The target was RelE from Stackebrandtia albiflava, the mRNA-degrading endonuclease of a RelBE toxin-antitoxin system. The site lay across several β-strands and the short helical and loop segments beside them, and the binder was an antibody Fv.

Target sequence: MVRFAVRFTGSAARTRDDLPGPARRALDDLVERLASDPFLGGAPAEAAAEHSATFGRGGVLEYAVHTRLTTVSVIRIVYMG

Starting Fv: VH: EVQLQESGAELMKPGASVKISCKATGYTFTEYILEWIKQRPGHSLEWIGEINLPQGKIYYNEKVKGKVTFTADASSNTAYMQLSSLTSEDSAVYYCARWSQENTYWGQGTTLTVSS VL: DIELTQSPATLSVTPGDSVSLSCRASQSVIDFLHWYQQKSHESPRLLIKYAEELQSGIPSRFSGSGSGTDFTLSINSVETEDFGVYFCQQLIEVPHTFGGGTKLDIK

Predicted structure:
């Protein structure tokens, strides 16, 4: 299984860095899952497609999967505490 | 240190074929994407395609389908691009480049001149 | 194919000026856009990854911004070594097209 690089856009990185500890740990766990399987057990998409996943209590991660570049780009993090 | 050494300049006649090489050193050849880019004098860069060695796949720009063939030899860490049925429109500098999340390293370019 | 339109085609400036170069995509590329610098008779050099990420070893006077379809490369206080041609490239889909380039000339 090819491991994906997970990167954060500038605004997503700022939100990540401001997360409280429990939310950040839950995010880090999701990031590791995405690195191992960016489709989280679902069917692979053909091209860079937009996805979402939840983490912790009230966290939503919006991301794109670019299979040809083995890259997940986190576009937005929404956290509602 | 990552280095890509391309083969030397070529002067070819129309209708011929040419094979340009790109020898890679300083990294594990089979772990990275290697791209080919064309640049005609005074023009922008044109993505020709790539050898995605980690996935074992080759992707071509549709505009060069049938013109270009990519191959690679892992034992010599060398990638090849063959151009067939050469015309004056193939006269350009051809770059190989190694893409990664951290950087793109470029070869020095191979100048191809196709002249009657 | 995704078209990238760069403007202006040529920009003449005096060292010390600050400049902005535009790259506009025909459809969204999210942030899958890189910027390259090419000096005369040299291979291109990666400046900016993913719209905004400054490449290691590139001076901090370079910065990138934008997402979706509109992107900007900015150079704060241009130095003499900055003259050359700047290209944007999208990587969201094949073919990974390049813009037509912006030539930065000394005035």
């Amino acid at each position: 299984m090819v491991r994906f690089a997970v990167r954060f856009t500038g605004s997503a990185a700022r939100t990540r860095d401001d997360l409280p500890g429990p939310a950040r740990r839950a995010l880090d766990d999701l990031v590791e899952r995405l690195a191992s399987d960016p489709f989280l057990g679902g069917a692979p998409a053909e091209a860079a497609a937009e996805h979402s996943a939840t983490f912790g209590r009230g966290g939503v991660l919006e991301y794109a999967v670019h299979t040809r570049l083995t890259t997940v780009s986190v576009i937005r993090i929404v956290y509602m505490g | 240190e990552v280095q890509l050494q391309e083969s030397g300049a070529e002067l070819m006649k129309p209708g011929a074929s040419v094979k340009i090489s790109c020898k890679a050193t300083g990294y594990t050849f089979t772990e990275y994407i290697l791209e080919w880019i064309k640049q005609r004098p005074g023009h922008s860069l044109e993505w020709i395609g790539e050898i995605n060695l980690p996935q074992g796949k080759i992707y071509y720009n549709e505009k060069v389908k049938g013109k270009v063939t990519f191959t690679a030899d892992a034992s010599s860490n060398t990638a090849y691009m063959q151009l067939s049925s050469l015309t004056s429109e193939d006269s350009a500098v051809y770059y190989c480049a190694r893409w990664s999340q951290e950087n793109t390293y470029w070869g020095q370019g191979t100048t191809l001149t196709v002249s009657s | 194919d995704i078209e990238l339109t760069q403007s202006p085609a040529t920009l003449s400036v005096t060292p010390g000026d600050s400049v902005s170069l535009s790259c506009r995509a025909s459809q969204s590329v999210i942030d899958f856009l890189h910027w390259y610098q090419q000096k005369s008779h040299e291979s291109p050099r990666l400046l900016i990854k993913y719209a905004e990420e400054l490449q290691s070893g590139i001076p901090s006077r370079f910065s990138g911004s934008g997402s979706g379809t509109d992107f900007t490369l900015s150079i704060n206080s241009v130095e003499t070594e900055d003259f050359g041609v700047y290209f944007c490239q999208q990587l969201i889909e094949v073919p990974h097209t390049f813009g037509g380039g912006t030539k930065l000339d000394i005035k």

Numbering runs sequentially along each chain. Antibody residues are marked HC or LC for the heavy or light chain, and unmarked residues belong to RelE. All structures and outcomes described here were predicted by computation, not measured.

In the starting model, the antibody surrounded the stretch from His66 to Thr71, where Arg68 and Leu69 sat in a helical turn, and also reached Ala5, Arg7, Ala48, Ser73 and Ile75. Each round was compared with the parent sequence, meaning the best design up to that point.

Round 1 tested HC Y59E in CDR-H2, where the tyrosine lay against Arg68. The edit was computed to be unfavorable, and the parent sequence was kept. No reliable pose emerged for the variant. Glutamate might seem a natural partner for arginine, but it probably could not replace the broad surface that an aromatic ring offers that long side chain.

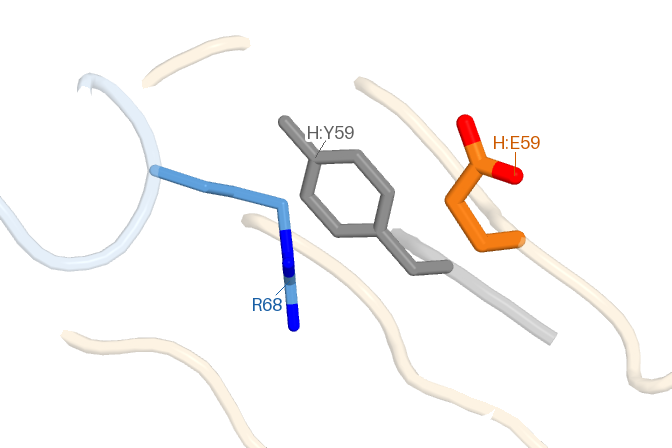
HC Y59E beside Arg68, with the old side chain in gray, the new one in orange and target residues in blue. Here and below, any dashes link polar atoms that lie close in one sampled model; only those that persist from model to model count as bonds in the text.

Round 2 combined HC Q55L + LC Y50W. HC Gln55, in CDR-H2, had hydrogen-bonded to the Thr67 backbone, and LC Tyr50, in CDR-L2, had rested against Arg7. The pair was predicted to improve binding, and both edits entered the parent sequence. HC Leu55 traded the hydrogen bond for packing against Val2, Arg68 and Thr70, while LC Trp50 stayed on Arg7 and LC Ile30 lost touch with Ile75. More nonpolar burial and a wider ring against the arginine were both plausible gains, but their contributions could not be separated.

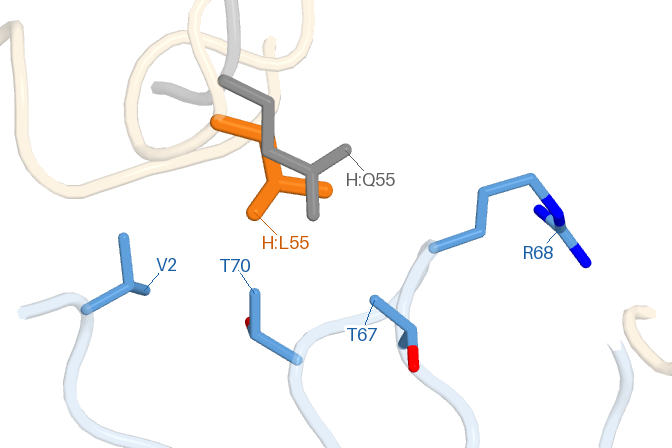
HC Q55L with Val2, Thr67, Arg68 and Thr70.

In round 3, HC W99I replaced the CDR-H3 tryptophan that contacted Leu69. This was predicted to be strongly deleterious and was discarded. The isoleucine only grazed Leu69, HC Gln101 lost its hydrogen bonds to the Leu69 and Thr70 backbone, and HC Leu55 left Val2. A new salt bridge from HC Glu50 to Arg68 did not compensate. The large indole seemed both to cover Leu69 and to hold its neighbors in position.

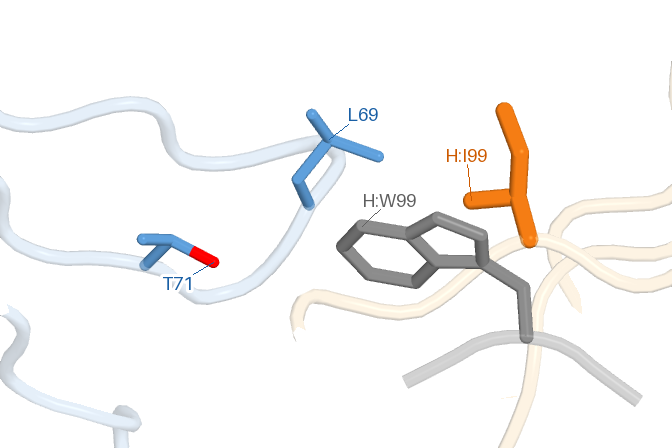
HC W99I with Leu69 and Thr71.

Round 4 made HC L34I at a CDR-H1 position with no consistent target contact. Its predicted effect was neutral, so the parent sequence stood. The isoleucine also stayed out of the interface. Elsewhere, HC Leu55 exchanged Arg68 for Thr67 and LC Asp31 touched Thr9, small shifts with no evident net benefit.

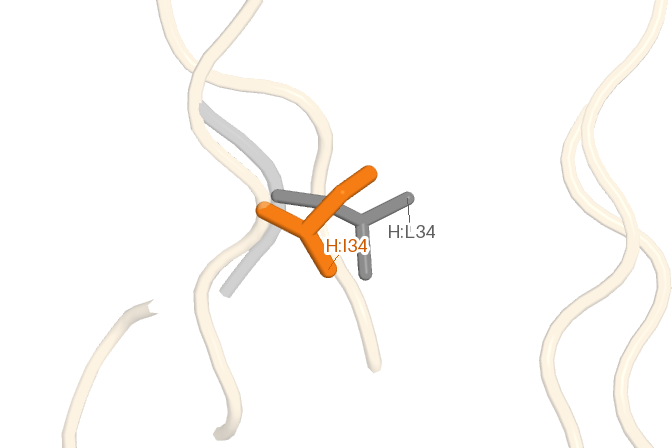
HC L34I, with no target residue near enough to be drawn.

Round 5 paired LC F32H + LC W50Y. LC Phe32, in CDR-L1, had sat against His66 and Leu69, and LC Trp50 against Arg7. Together the edits were predicted to impair binding severely, and neither was kept. The complex could not be modelled with confidence. Since tyrosine at LC 50 had supported a pose in the starting design, suspicion fell on the smaller, more polar histidine beside Leu69, although that edit was never tested alone.

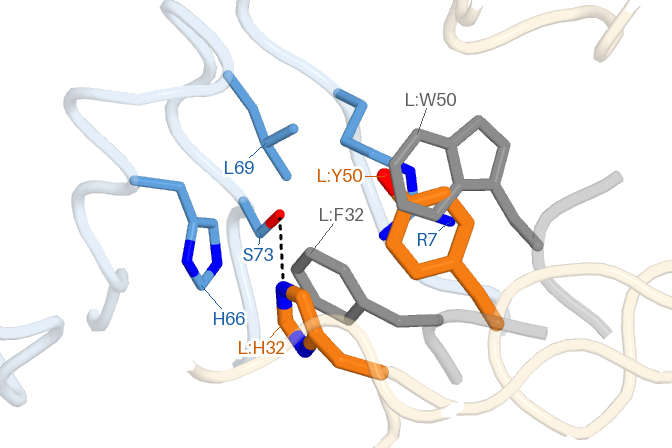
LC F32H + LC W50Y with Arg7, His66, Leu69 and Ser73.

Round 6 introduced LC D31L in CDR-L1, where the aspartate formed a salt bridge with Arg7. The change was computed to be favorable and was carried forward. LC Leu31 settled against Ser73 and Ile75, LC Ile30 gained Ala49 and Glu50, and HC Glu50 paired with Arg68, while HC Ile33 and LC Phe32 lost contact with Leu69. An exposed salt bridge often yields little once desolvation is paid for, and Arg7 still had LC Glu53 as a partner. The leucine apparently let the loop sit better on the strands.

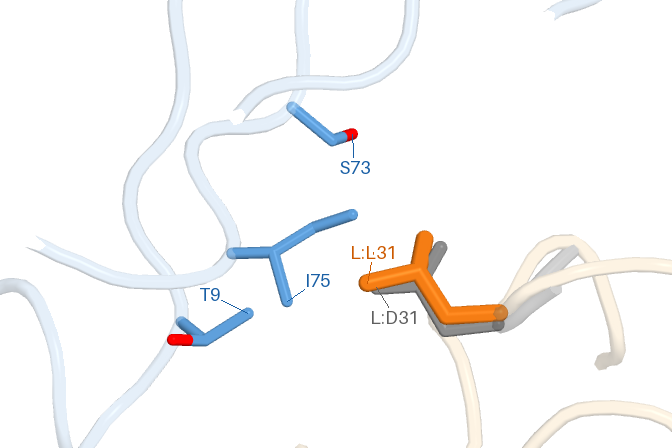
LC D31L with Thr9, Ser73 and Ile75, the old binder superimposed on the new pose.

Round 7 tried HC Q101N + LC V94A. HC Gln101, in CDR-H3, had contacted Ala5 and Thr71 and hydrogen-bonded to Thr71 and the backbone of Leu69 and Thr70. LC Val94, in CDR-L3, had leaned on Arg68. The prediction was strongly unfavorable, and the parent sequence was retained. No dependable pose was found. Asparagine may have been too short for the hydrogen bonds and alanine too small to flank Arg68, but the blame could not be apportioned.

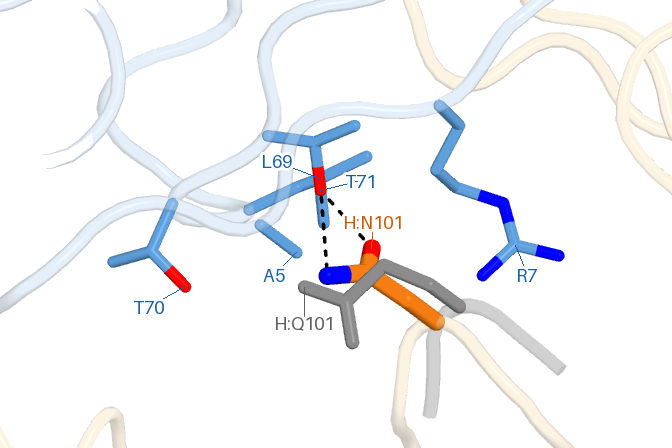
HC Q101N with Ala5, Arg7, Leu69, Thr70 and Thr71.

The edit in round 8 was LC H96V, at a CDR-L3 histidine that both touched and hydrogen-bonded to Arg68. It was predicted to be beneficial, and the variant became the parent sequence. The valine only brushed Arg68, but the backbone of LC Leu91 now hydrogen-bonded to that arginine and LC Phe32 regained Leu69. A smaller side chain probably gave Arg68 room to find a better partner in the CDR-L3 main chain.

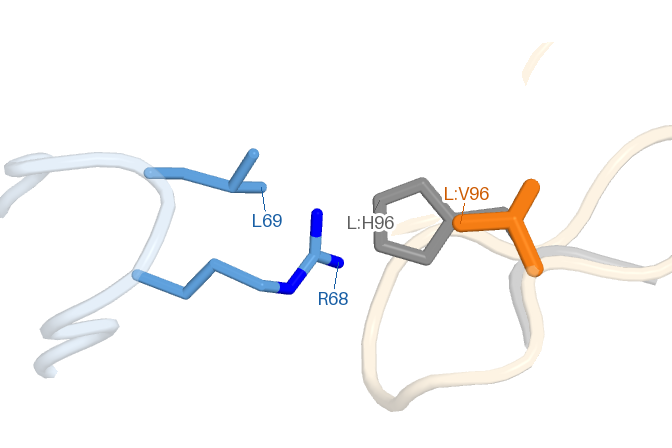
LC H96V with Arg68 and Leu69.

Round 9 brought together HC W99Y + LC L31D, whose outgoing residues contacted Leu69 and Ser73, respectively. The combination was predicted to impair binding and was dropped. HC Tyr99 still reached Leu69, LC Asp31 restored the bridge to Arg7, and HC Lys57 formed another with Glu46. However, LC Ile30 came away from Ala49, Glu50 and Ala64. This largely reversed the shift in round 6, again suggesting that CDR-L1 packing outweighed added charge pairs. The tyrosine's own effect remained unresolved.

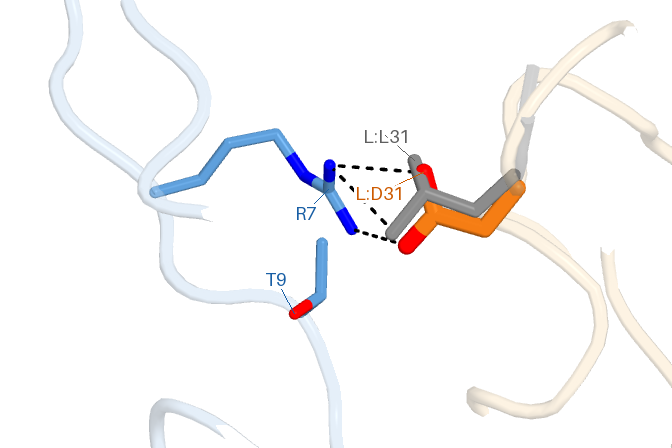
LC L31D with Arg7 and Thr9, the old binder superimposed on the new pose.

Round 10 tested HC Q101V + LC I92L. The glutamine held its network with Ala5 and Leu69 through Thr71, while LC Ile92, in CDR-L3, touched Ala48 and made a main-chain hydrogen bond to His66. A strongly deleterious effect was predicted, leaving the parent sequence in place. The variant had no trustworthy pose. Valine cannot make side-chain hydrogen bonds, which offered one explanation, though the altered branching at LC 92 could also have mattered.

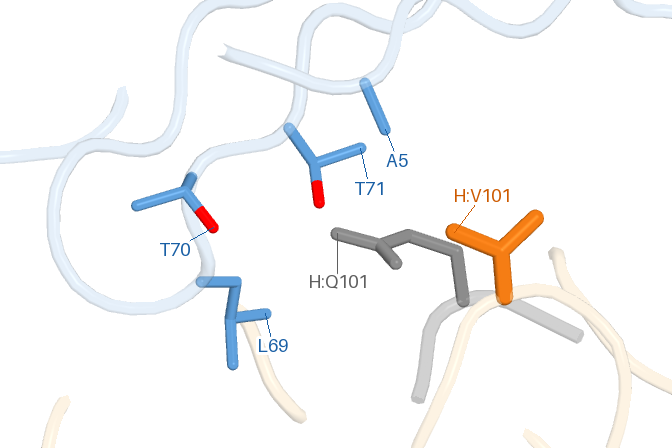
HC Q101V with Ala5, Leu69, Thr70 and Thr71, the variant superimposed on the earlier design's pose.

Round 11 applied HC Q101V alone, replacing the same amide that bonded to Leu69, Thr70 and Thr71. It was computed to be highly unfavorable and was not adopted. The valine contacted Ala5 and Arg7, but the hydrogen bonds were gone. This edit was therefore sufficient for a large predicted loss, most likely because nonpolar contact could not satisfy the target's polar groups there.

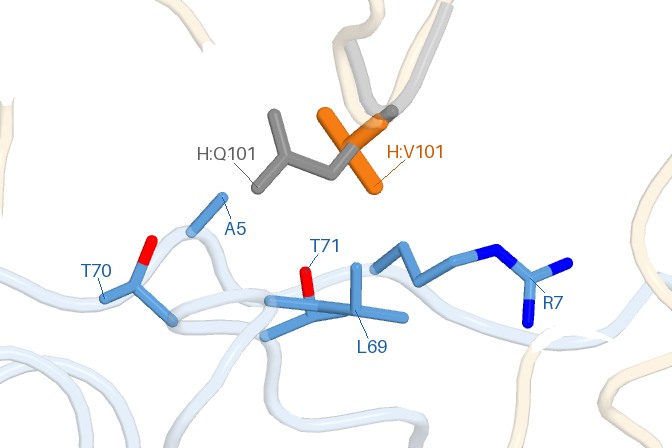
HC Q101V with Ala5, Arg7, Leu69, Thr70 and Thr71.

In round 12 the edits were HC Q101V + LC L91N. Besides the glutamine's network, this involved the CDR-L3 leucine that lay against Leu69 and used its backbone to bond with His66 and Arg68. Binding was predicted to be impaired, and the parent sequence stayed. HC Val101 touched Ala5 and Thr71 without hydrogen bonding, and LC Asn91 kept only the backbone bond to Arg68. The penalty was smaller than for the valine alone, a difference the contacts did not explain.

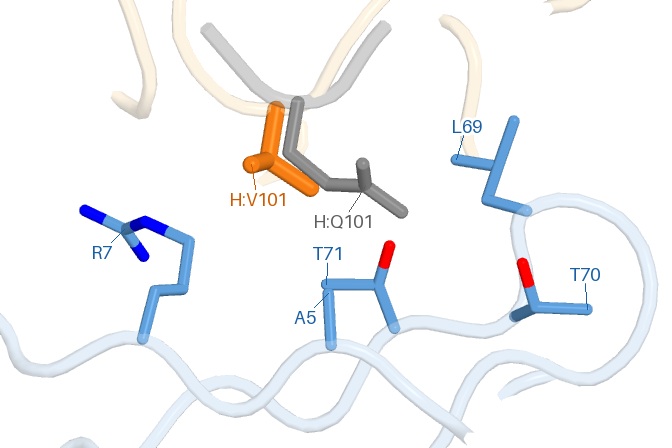
HC Q101V in the double variant, with Ala5, Arg7, Leu69, Thr70 and Thr71.

Round 13 examined LC I30G, at the CDR-L1 isoleucine spanning Ala49, Glu50 and Ala64. The edit was predicted to be deleterious and was set aside. Glycine made no lasting contact, and the interface rearranged. HC Gln101 gained a hydrogen bond to Arg7 but lost its bond to the Thr70 backbone and its packing with Thr71, and HC Leu55 left Thr70. New contacts from LC Phe32 to Thr71 and LC Ile92 to His66 did not make up for this. The isoleucine probably steadied the pose from the edge of the site.

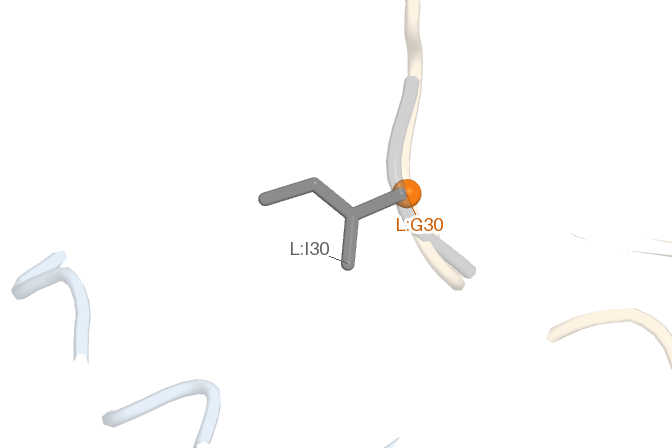
LC I30G with the old binder superimposed on the new pose and no target residue near enough to be drawn.

Round 14 made LC V96T, where the valine sat at the fringe of Arg68. The prediction was neutral, and valine remained in the parent sequence. Threonine touched Arg68 just as lightly, although LC Phe32 and LC Leu91 lost contact with Leu69. The similar result for two residues of similar shape suggested that size mattered more than polarity here.

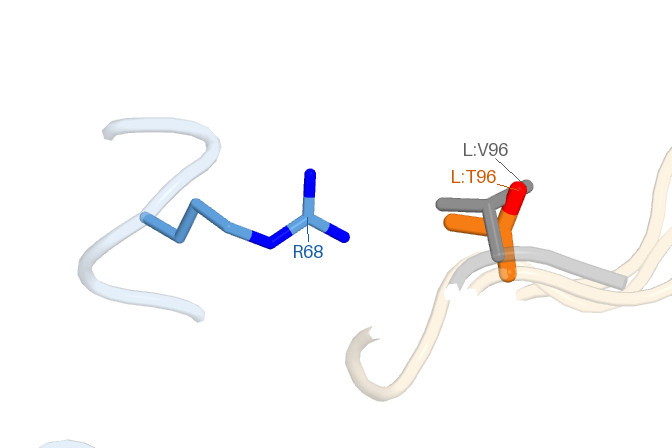
LC V96T beside Arg68.

Round 15 tested LC E93W at a CDR-L3 glutamate in only glancing contact with His66 and Arg68. The edit was predicted to impair binding markedly and was rejected. The tryptophan merely skimmed Ala48, while LC Leu91 lost its backbone hydrogen bond to His66 and LC Ile30 lost Ala49. The bulky ring may have disturbed the loop, and removing a negative charge near Arg68 may have added to the cost.

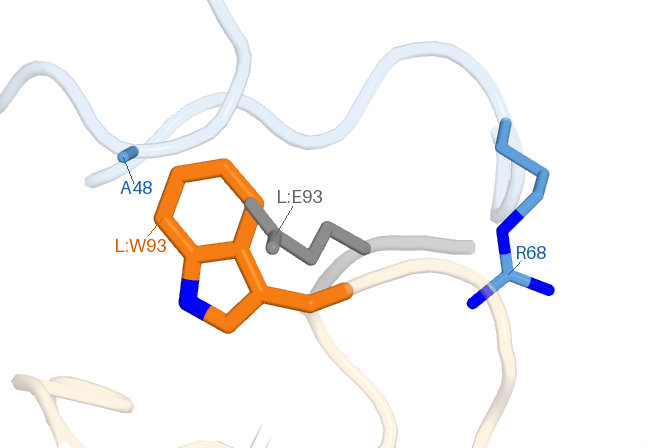
LC E93W with Ala48 and Arg68.

The best design overall was the one from round 8, carrying HC Q55L + LC D31L + LC Y50W + LC H96V. Its interface was modelled with confidence, and it was predicted to bind far better than the starting antibody.

Final Fv: VH: EVQLQESGAELMKPGASVKISCKATGYTFTEYILEWIKQRPGHSLEWIGEINLPLGKIYYNEKVKGKVTFTADASSNTAYMQLSSLTSEDSAVYYCARWSQENTYWGQGTTLTVSS VL: DIELTQSPATLSVTPGDSVSLSCRASQSVILFLHWYQQKSHESPRLLIKWAEELQSGIPSRFSGSGSGTDFTLSINSVETEDFGVYFCQQLIEVPVTFGGGTKLDIK

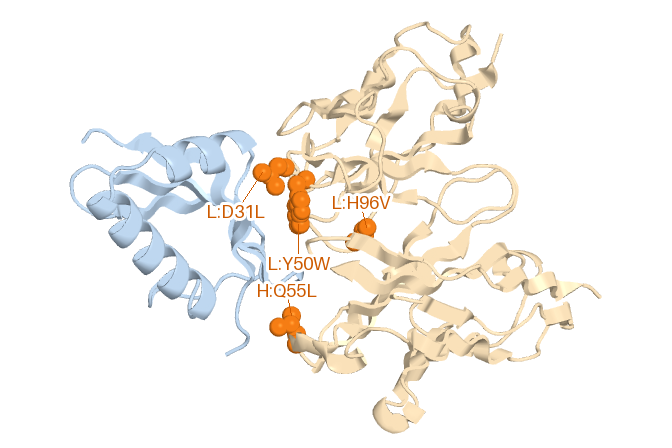
The final complex, with the target in pale blue, the binder in pale orange and the side chains that differ from the start as orange spheres.

Taken together, the predictions favored a binder that enclosed Arg68 and Leu69 and satisfied the neighboring backbone. The clearest preferences were for glutamine at HC 101, bonding from Leu69 to Thr71, and a large aromatic at HC 99 over Leu69, which LC Phe32 and LC Leu91 also contacted. Arg68 was best served by HC Tyr59 and LC Val94 alongside it, HC Glu50 as a counter-charge, HC Asn52 bonding to its backbone, and a small residue such as valine or threonine at LC 96.

Toward the rim, the models favored aliphatic side chains at LC 30 and LC 31. Leucine at HC 55 and tryptophan at LC 50 were favored as a pair, the latter sharing Arg7 with LC Glu53. The changes to avoid were shortening HC 101 or removing its amide, giving up the rings at HC 59 or HC 99, stripping the side chain from LC 30, placing a bulky ring at LC 93, and trading CDR-L1 packing for another salt bridge.